# A nanobody against a Hyphomicrobiales sulfurtransferase

The surface this nanobody covers is built from both ends of its target, a sulfurtransferase from Hyphomicrobiales. A helix near the N-terminus lies beside a short helix near the C-terminus, which runs on into an extended tail.

Target sequence: MHADELTPEQAWHALVDRPSARLVDVRTEPEWLYVGEPDIAGTSKPLLKICWHVFPTMTVNEGFIDQLRASASPDDMLLFLCRSGGRSLAAARAAAAAGYRHAYSIAGGFEGPVDERGHRSTREGWKFAGLPWKQP

Starting nanobody: QVQLVESGGGLVQAGGTLKLSCAASGSTSGIGYMAWYRQAPGKQRELVASIFISGRILYADSVKGRFTISKDNAENTLYLRMNSLKPEDTAVYYCKATTPRRGGTATYWGQGTQVTVSS

Folding the sequences together gives this model.
């Protein structure tokens, strides 16, 4: 069973319109430090950073649900974001299994999939949608 | 550097129609995301309608079916046609645009245009 998906555009509208909407970035710490991140300061909400895979082993974060519970309530609308959609789908499914009734994966993630030329953010994703982001 | 100038606001009776314009000037190539926001007295600024690079359009629930966002790429102008206006639509309406820049995105706002809907 697939978890629900939203486009980056739909997720942005939810973040702005709905007080209960939370953006959860499930990428790794090197990605946050070197690739950059969504800039949601205009929403007055914190970007929640809870990795799905633990760098450098890239094993599933066994503490993921505990960390999520520390930052969000079960009634919150959780919008999970990763690089291109895979980890965020897994995170959304885990959150749903743990009782989060409004868990969504953001299709295309932050950077989107690689195109035939080896480039990202050319077809889908947060950056492709033109949504706010920043990079060190 | 992008400058955004809104126009078309004014006083209108409930049930009326207004069309807002937002003219973009300056370094307008690369403008991707554009949106209308509004701010009523004593309230936080809220998103009204968005048009994305893909051409996808989204509306806030409070305006669906009444408002239409559109864009004229040749004139670099964003529009908001507002039908069936209600007193609760009274607000300053702001145009927003984003462009790519080194290190992320740059966000630009217009000065706003007042819309007042009398009952």
């Amino acid at each position: 069973m697939h978890a629900d998906e939203l486009t980056p555009e739909q997720a942005w509208h939810a973040l702005v319109d709905r007080p209960s909407a939370r953006l959860v970035d499930v990428r790794t710490e090197p990605e946050w430090l070197y690739v950059g991140e969504p800039d949601i300061a205009g929403t007055s909400k914190p970007l929640l950073k809870i990795c799905w895979h633990v760098f450098p082993t890239m094993t599933v974060n066994e503490g993921f649900i505990d960390q999520l519970r520390a930052s969000a309530s079960p009634d919150d609308m959780l919008l999970f974001l990763c690089r291109s959609g895979g980890r965020s789908l897994a995170a959304a499914r885990a959150a749903a299994a743990a009782g989060y009734r409004h868990a969504y994966s953001i299709a295309g993630g932050f950077e989107g999939p690689v195109d035939e030329r080896g480039h990202r953010s050319t077809r889908e994703g947060w950056k492709f949608a033109g949504l706010p982001w920043k990079q060190p | 550097q992008v400058q955004l100038v809104e126009s078309g606001g004014g006083l209108v009776q409930a049930g009326g129609t207004l069309k807002l314009s937002c003219a973009a000037s300056g370094s307008t190539s690369g403008i991707g995301y554009m949106a209308w926001y509004r701010q009523a007295p004593g309230k936080q600024r809220e998103l009204v309608a968005s048009i994305f690079i893909s051409g996808r359009i989204l509306y806030a629930d409070s305006v669906k079916g009444r408002f239409t966002i559109s864009k004229d790429n040749a004139e670099n102008t964003l529009y908001l046609r507002m039908n069936s206006l209600k007193p609760e639509d009274t607000a300053v309406y702001y145009c927003k645009a984003t462009t790519p820049r080194r290190g992320g995105t740059a966000t630009y706002w217009g000065q706003g245009t007042q819309v007042t809907v009398s009952s």

At the outset, the binder's CDR2 and framework residue L47 cover the target's N-terminal helix around E9 and H13. CDR1 reaches the target's W12, and CDR3 follows the tail from G130 to Q135. Numbering is sequential along each chain, not by an antibody scheme.

All structures and outcomes here are computed, and no affinity is measured. Each variant is made from, and compared with, the working design, meaning the best so far. Mutations are always in the binder, and the residues they contact are the target's.

## CDR2 and the far end of CDR3

We begin with I53Y, R56Q and Y59N together in CDR2, where I53 rests on the target's A129, R56 lies against E9 and Y59 grazes H13. The variant is a poorer predicted binder. It has no reliable pose, so we cannot read its contacts or tell which mutation is responsible.

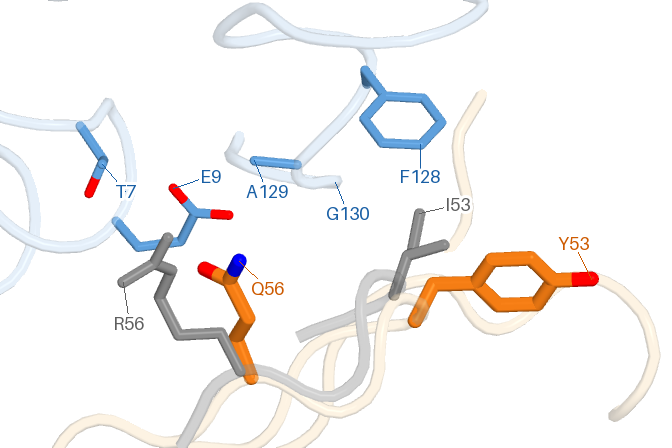
R56Q and I53Y overlaid on the earlier pose near target E9 and A129, with old side chains gray, new ones orange and target residues blue. Throughout, dashed lines are the polar contacts of just the one model drawn; the text follows the consensus of the predictions, so the two can differ.

T107E changes a CDR3 threonine that makes no lasting contact with the target. It is predicted to be advantageous and enters the working design. The glutamate only brushes P132, while the binder's I53 picks up packing on G130. These small changes do not really explain the gain.

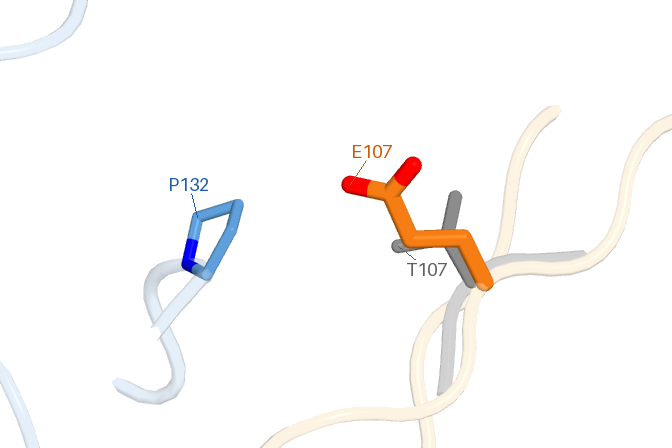
T107E beside target P132.

## CDR1 and its neighbors around target W12 and F128

Y33W replaces a CDR1 tyrosine that hydrogen-bonds to the target's W12. The mutation is expected to enhance affinity and is kept. The tryptophan packs against W12, L131 and P132, and the binder's T105 gains a hydrogen bond to the L131 backbone, although F52 and I53 lose some packing. The broader ring probably suits this nonpolar patch between helix and tail.

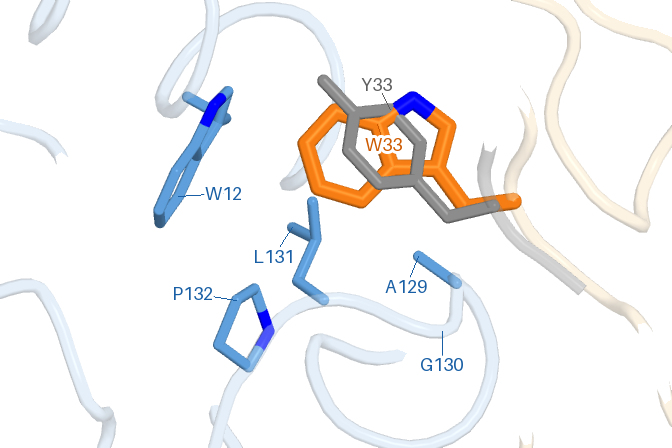
Y33W among target W12, L131 and P132.

G32R, S54T and G103R alter all three CDRs. G32 has no stable contact, S54 just reaches the target's E9, and G103 pairs backbone to backbone with Q135. The combination is strongly favored by the calculation, and all three mutations are carried forward. R32 hydrogen-bonds to the F128 backbone and packs on G130. T54 hydrogen-bonds to E9 and leans on F128, while R103 keeps the backbone pairing and adds packing on Q135. The binder's F52 gains contact with A129 and L131, though its D61 now sits near the like-charged D17. Small residues seem to have left usable surface uncovered, but no single mutation can take the credit.

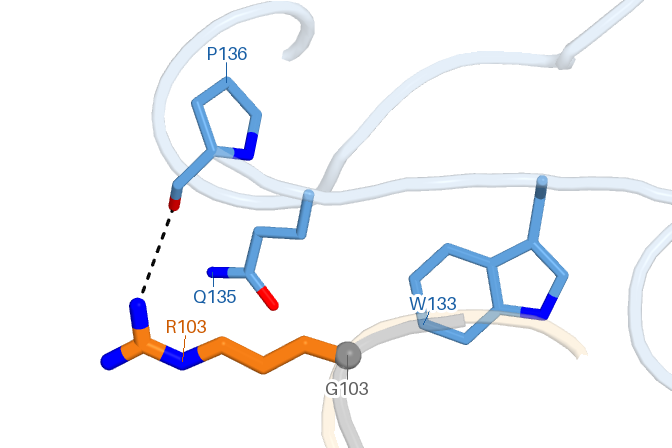
G103R alongside target W133, Q135 and P136.

W33Y reverts the tryptophan, which now touches W12, G130, L131 and P132. This is expected to reduce affinity. Tyrosine recovers its hydrogen bond to W12 but packs only on G130. The binder also loses F52's contact with A129 and a salt bridge from R56 to E9. Again, nonpolar coverage appears to be worth more here than the hydrogen bond.

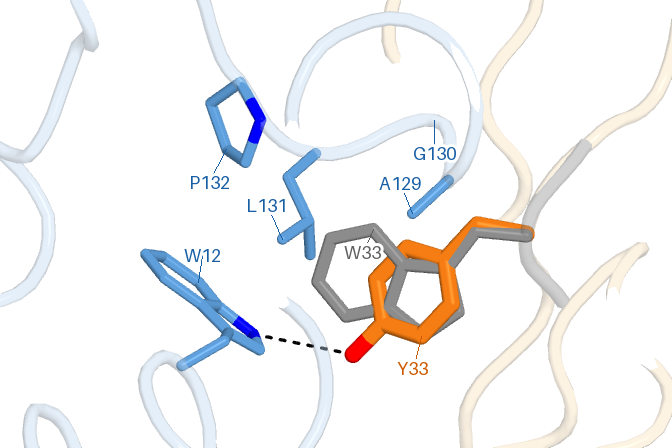
W33Y near target W12, G130, L131 and P132.

Another variant combines W33Y with F52A and T99I. W33 covers the patch around W12, F52 spans E9, A129 and L131, and T99 in CDR3 has no regular partner. The result is a much poorer predicted binder. Y33 touches G130 and L131, A52 reaches only E9, and I99 finds no partner either. Shrinking both aromatics plausibly hollows out the interface, though the effects are mixed together.

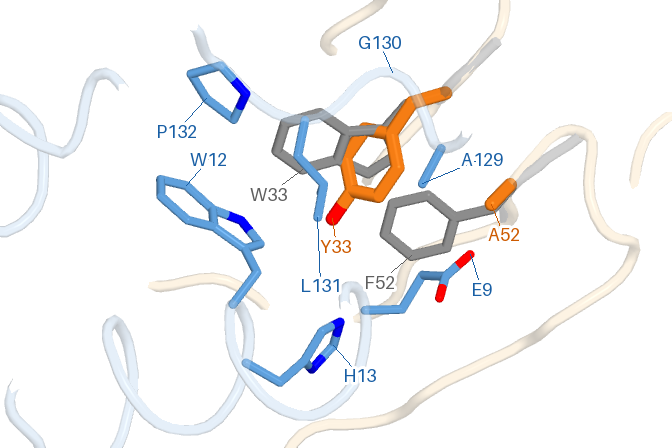
W33Y and F52A facing target E9, W12, A129 and L131.

F52A alone removes the ring lying across E9, A129 and L131. The calculation heavily disfavors it. Alanine retains only E9, and the binder's W33 and S50 lose their packing on P132 and H13, respectively. The phenylalanine probably both bridges the target's helices and steadies its own neighbors.

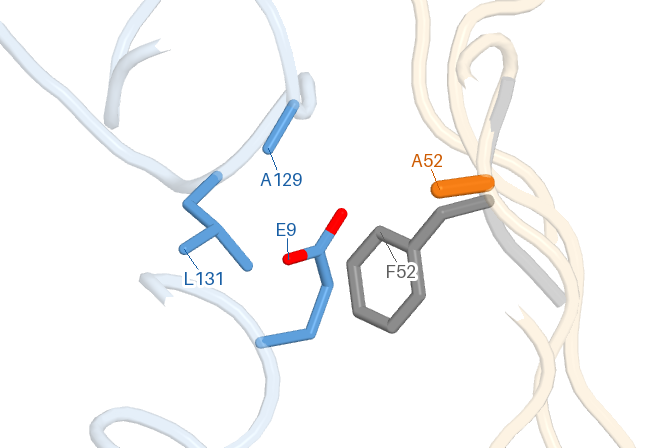
F52A with target E9, A129 and L131.

## The target's tail and N-terminal helix

T98N changes the CDR3 residue that hydrogen-bonds to the backbone of the target's G130. It is predicted to be tolerated, with no real gain, so T98 stays. Asparagine makes the same bond, suggesting that either small polar side chain can do the job.

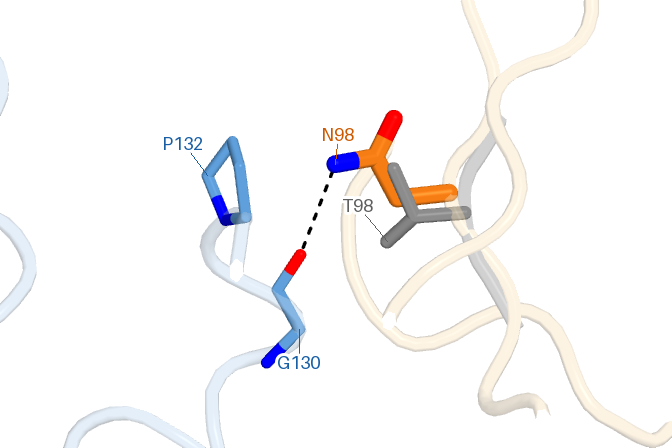
T98N next to target G130 and P132.

F52H, R103K and G104N come as a set. F52 bridges the helices, R103 pairs with and packs on Q135, and G104 skims W133 and K134. Together they are predicted to be very damaging. H52 hydrogen-bonds to the F128 backbone and touches A129 but leaves E9 and L131, and the binder's R32 loses its own bond to F128. K103 keeps the backbone pairing, N104 packs on K134, and new framework contacts appear at W12 and D17. Given F52A, the polar histidine is a reasonable suspect, but it is not tested alone.

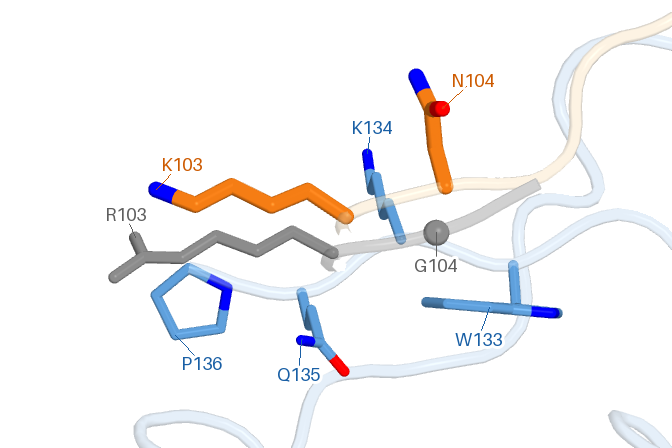
R103K and G104N along target W133, K134, Q135 and P136.

R101G removes a CDR3 arginine that hardly reaches the target's W133. Predicted affinity is essentially unchanged, and the working design keeps R101. Glycine is just as peripheral, and the binder's T105 adds packing on L131. The arginine side chain apparently contributes little.

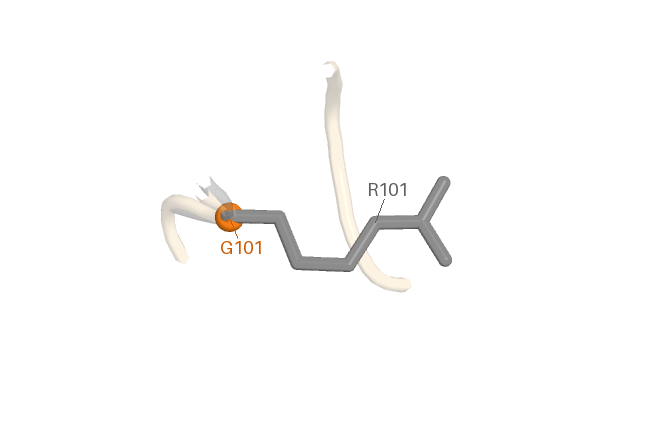
R101G, with no target residue close enough to be drawn.

S50T adds a methyl group to a CDR2 serine that hydrogen-bonds to and packs against the target's H13. It is expected to reduce affinity sharply. Threonine preserves both interactions, but the neighbors rearrange: W33 loses L131, F52 trades A129 for H13, and I53 loses F128. A new bond from W33 to the G130 backbone does not compensate. The site is probably too tight for a branched side chain.

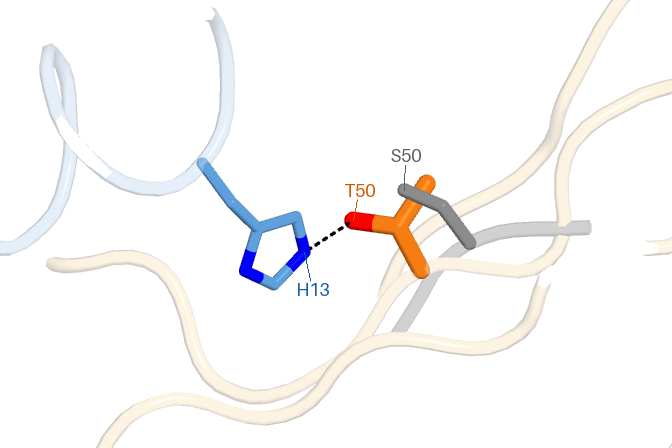
S50T against target H13.

R32E, L58I and T105I are tried together. R32 bonds to the F128 backbone, L58 lies across E9, Q10 and H13, and T105 packs on P132 while hydrogen-bonding to L131 and W133. The variant is strongly disfavored by the calculation and yields no trustworthy pose. Glutamate cannot donate arginine's hydrogen bond and isoleucine lacks threonine's hydroxyl, so either change could contribute, as could the altered branching at 58.

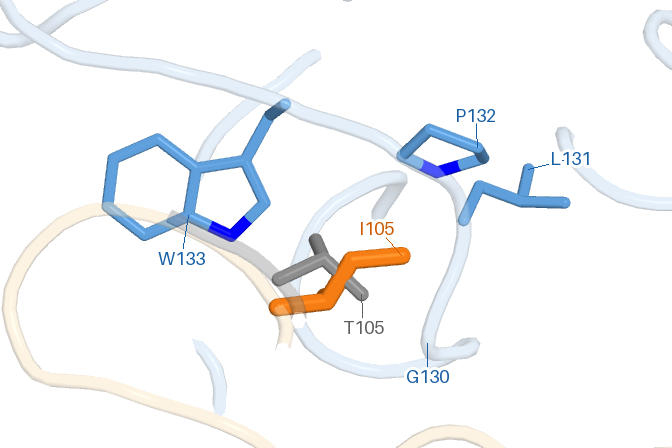
T105I overlaid on the earlier pose beside target L131, P132 and W133.

T105F, by itself, replaces the threonine bonded to the L131 and W133 backbone. This gives a far poorer predicted binder. The ring packs on W12, G42, T43 and P132, but the position's hydrogen bonds all vanish, and the binder's R32, W33 and F52 lose contacts at G130 or A129. Extra nonpolar contact seems a poor exchange for a close polar fit to the tail.

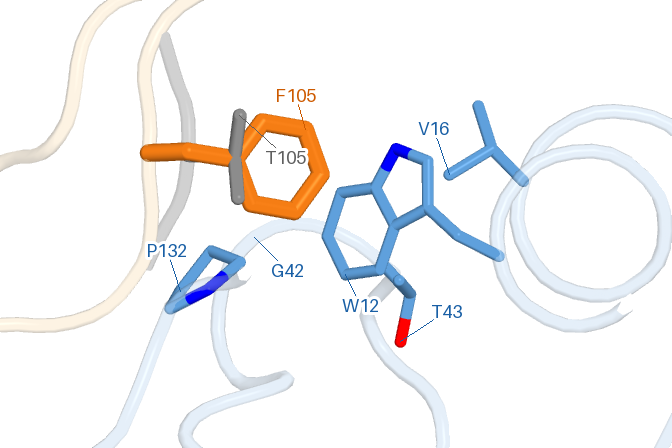
T105F near target W12, G42, T43 and P132, with the old binder overlaid on the new pose.

I53Q, L58F and G104K change residues that respectively pack on F128, cover E9, Q10 and H13, and graze W133 and K134. The set is predicted to be highly damaging. Locally little looks amiss: Q53 hydrogen-bonds to the F128 backbone, F58 keeps leucine's partners, and K104 packs on K134. However, the binder's R32 loses its bond to F128, and S50 and F52 lose packing. The new side chains may displace established contacts, though we cannot say which does so.

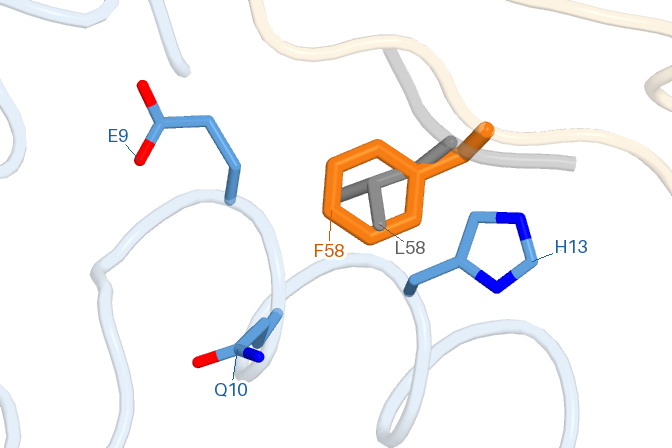
L58F over target E9, Q10 and H13.

T105M puts a flexible side chain in place of the threonine that grips L131, P132 and W133. A large drop in affinity is predicted, and no dependable pose emerges. Like isoleucine and phenylalanine, methionine is bulkier than threonine and has no hydroxyl, so size, lost hydrogen bonding or both could be at work.

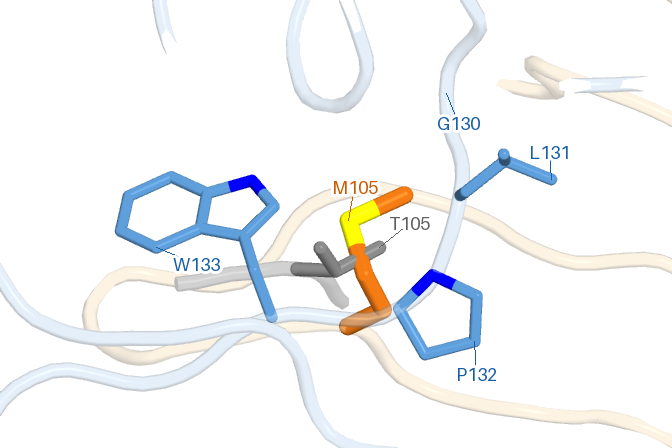
T105M with target G130, L131, P132 and W133.

## The target's short helix and the turn at G130

I53T shortens the CDR2 residue that packs on the target's F128. The calculation disfavors it. Threonine scarcely reaches the phenylalanine, which suggests that isoleucine's longer nonpolar side chain makes a useful contact.

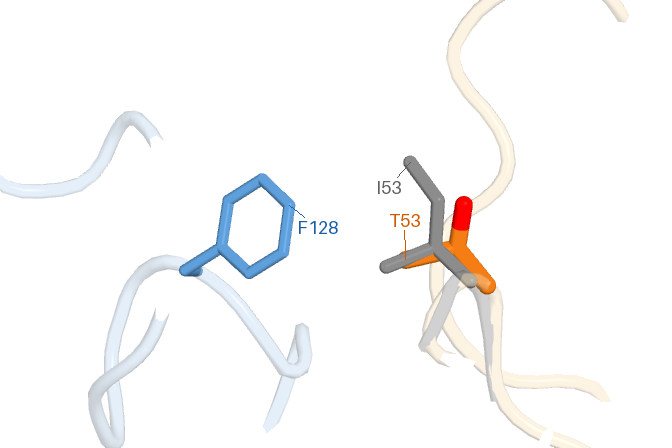
I53T beside target F128.

T54R replaces the threonine that hydrogen-bonds to E9 and packs on F128. It is expected to lower affinity. Arginine keeps F128 but bonds to the R123 backbone instead of E9, and the binder's F52 exchanges A129 for H13. Despite its complementary charge, arginine is probably too long to engage E9 from here.

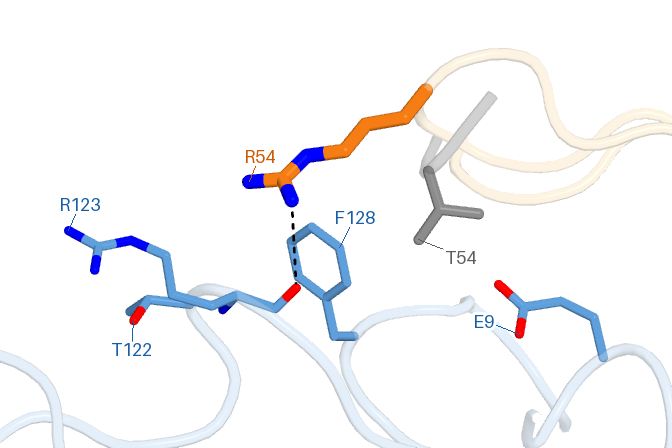
T54R among target E9, R123 and F128.

T98G strips away the side chain that hydrogen-bonds to the G130 backbone. It is predicted to be severely damaging. Glycine makes no lasting contact, and the binder's W33 now bonds to G130 while losing its packing on W12, L131 and P132. Since asparagine is tolerated, a polar side chain here probably both satisfies the target's backbone and helps hold W33 in place.

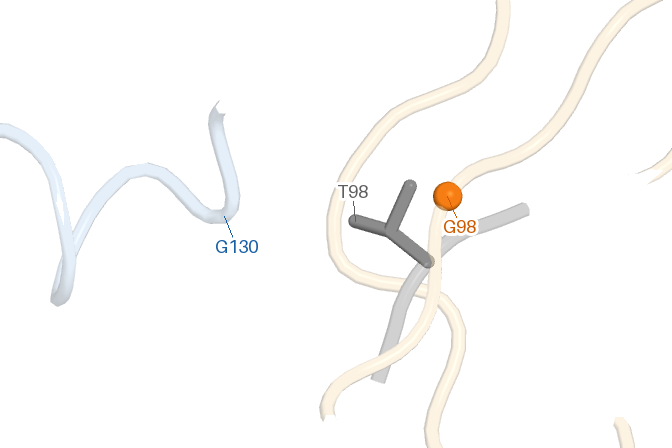
T98G next to target G130.

## What this surface asks of a binder

The best design carries G32R, Y33W, S54T, G103R and T107E. It is a far better predicted binder than the starting nanobody, with a confidently modelled interface.

Final nanobody: QVQLVESGGGLVQAGGTLKLSCAASGSTSGIRWMAWYRQAPGKQRELVASIFITGRILYADSVKGRFTISKDNAENTLYLRMNSLKPEDTAVYYCKATTPRRRGTAEYWGQGTQVTVSS

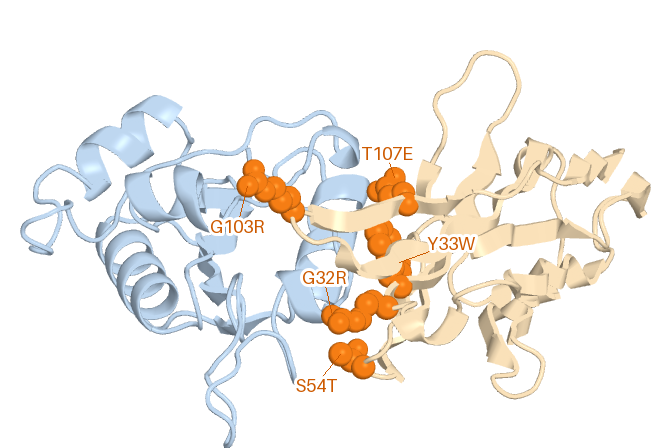
The whole final complex, with the target pale blue, the binder pale orange and side chains that differ from the start as orange spheres.

The predictions favor an aromatic center: tryptophan at binder position 33 over the target's W12, L131 and P132, and phenylalanine at 52 between E9, A129 and L131. Beside these, they prefer isoleucine at 53 against F128 and an unbranched serine at 50 against H13. The binder's L47, R56 and L58 complete the cover of the N-terminal helix, though none is tested alone.

The tail offers exposed backbone, and the calculation favors compact polar partners for it: threonine or asparagine at 98, and threonine at 105. At 54, threonine reaches E9 where arginine does not. Arginines at 32 and 103 extend the interface to F128 and Q135, but their benefit is seen only together with S54T. Glutamate at 107 is favored for unclear reasons, and position 101 appears permissive.

The changes to avoid, on these predictions, are shrinking the central aromatics, adding bulk at 50, removing the side chain at 98, and placing large nonpolar residues at 105. A mutation that keeps or adds contacts of its own can still be disfavored when its neighbors lose theirs.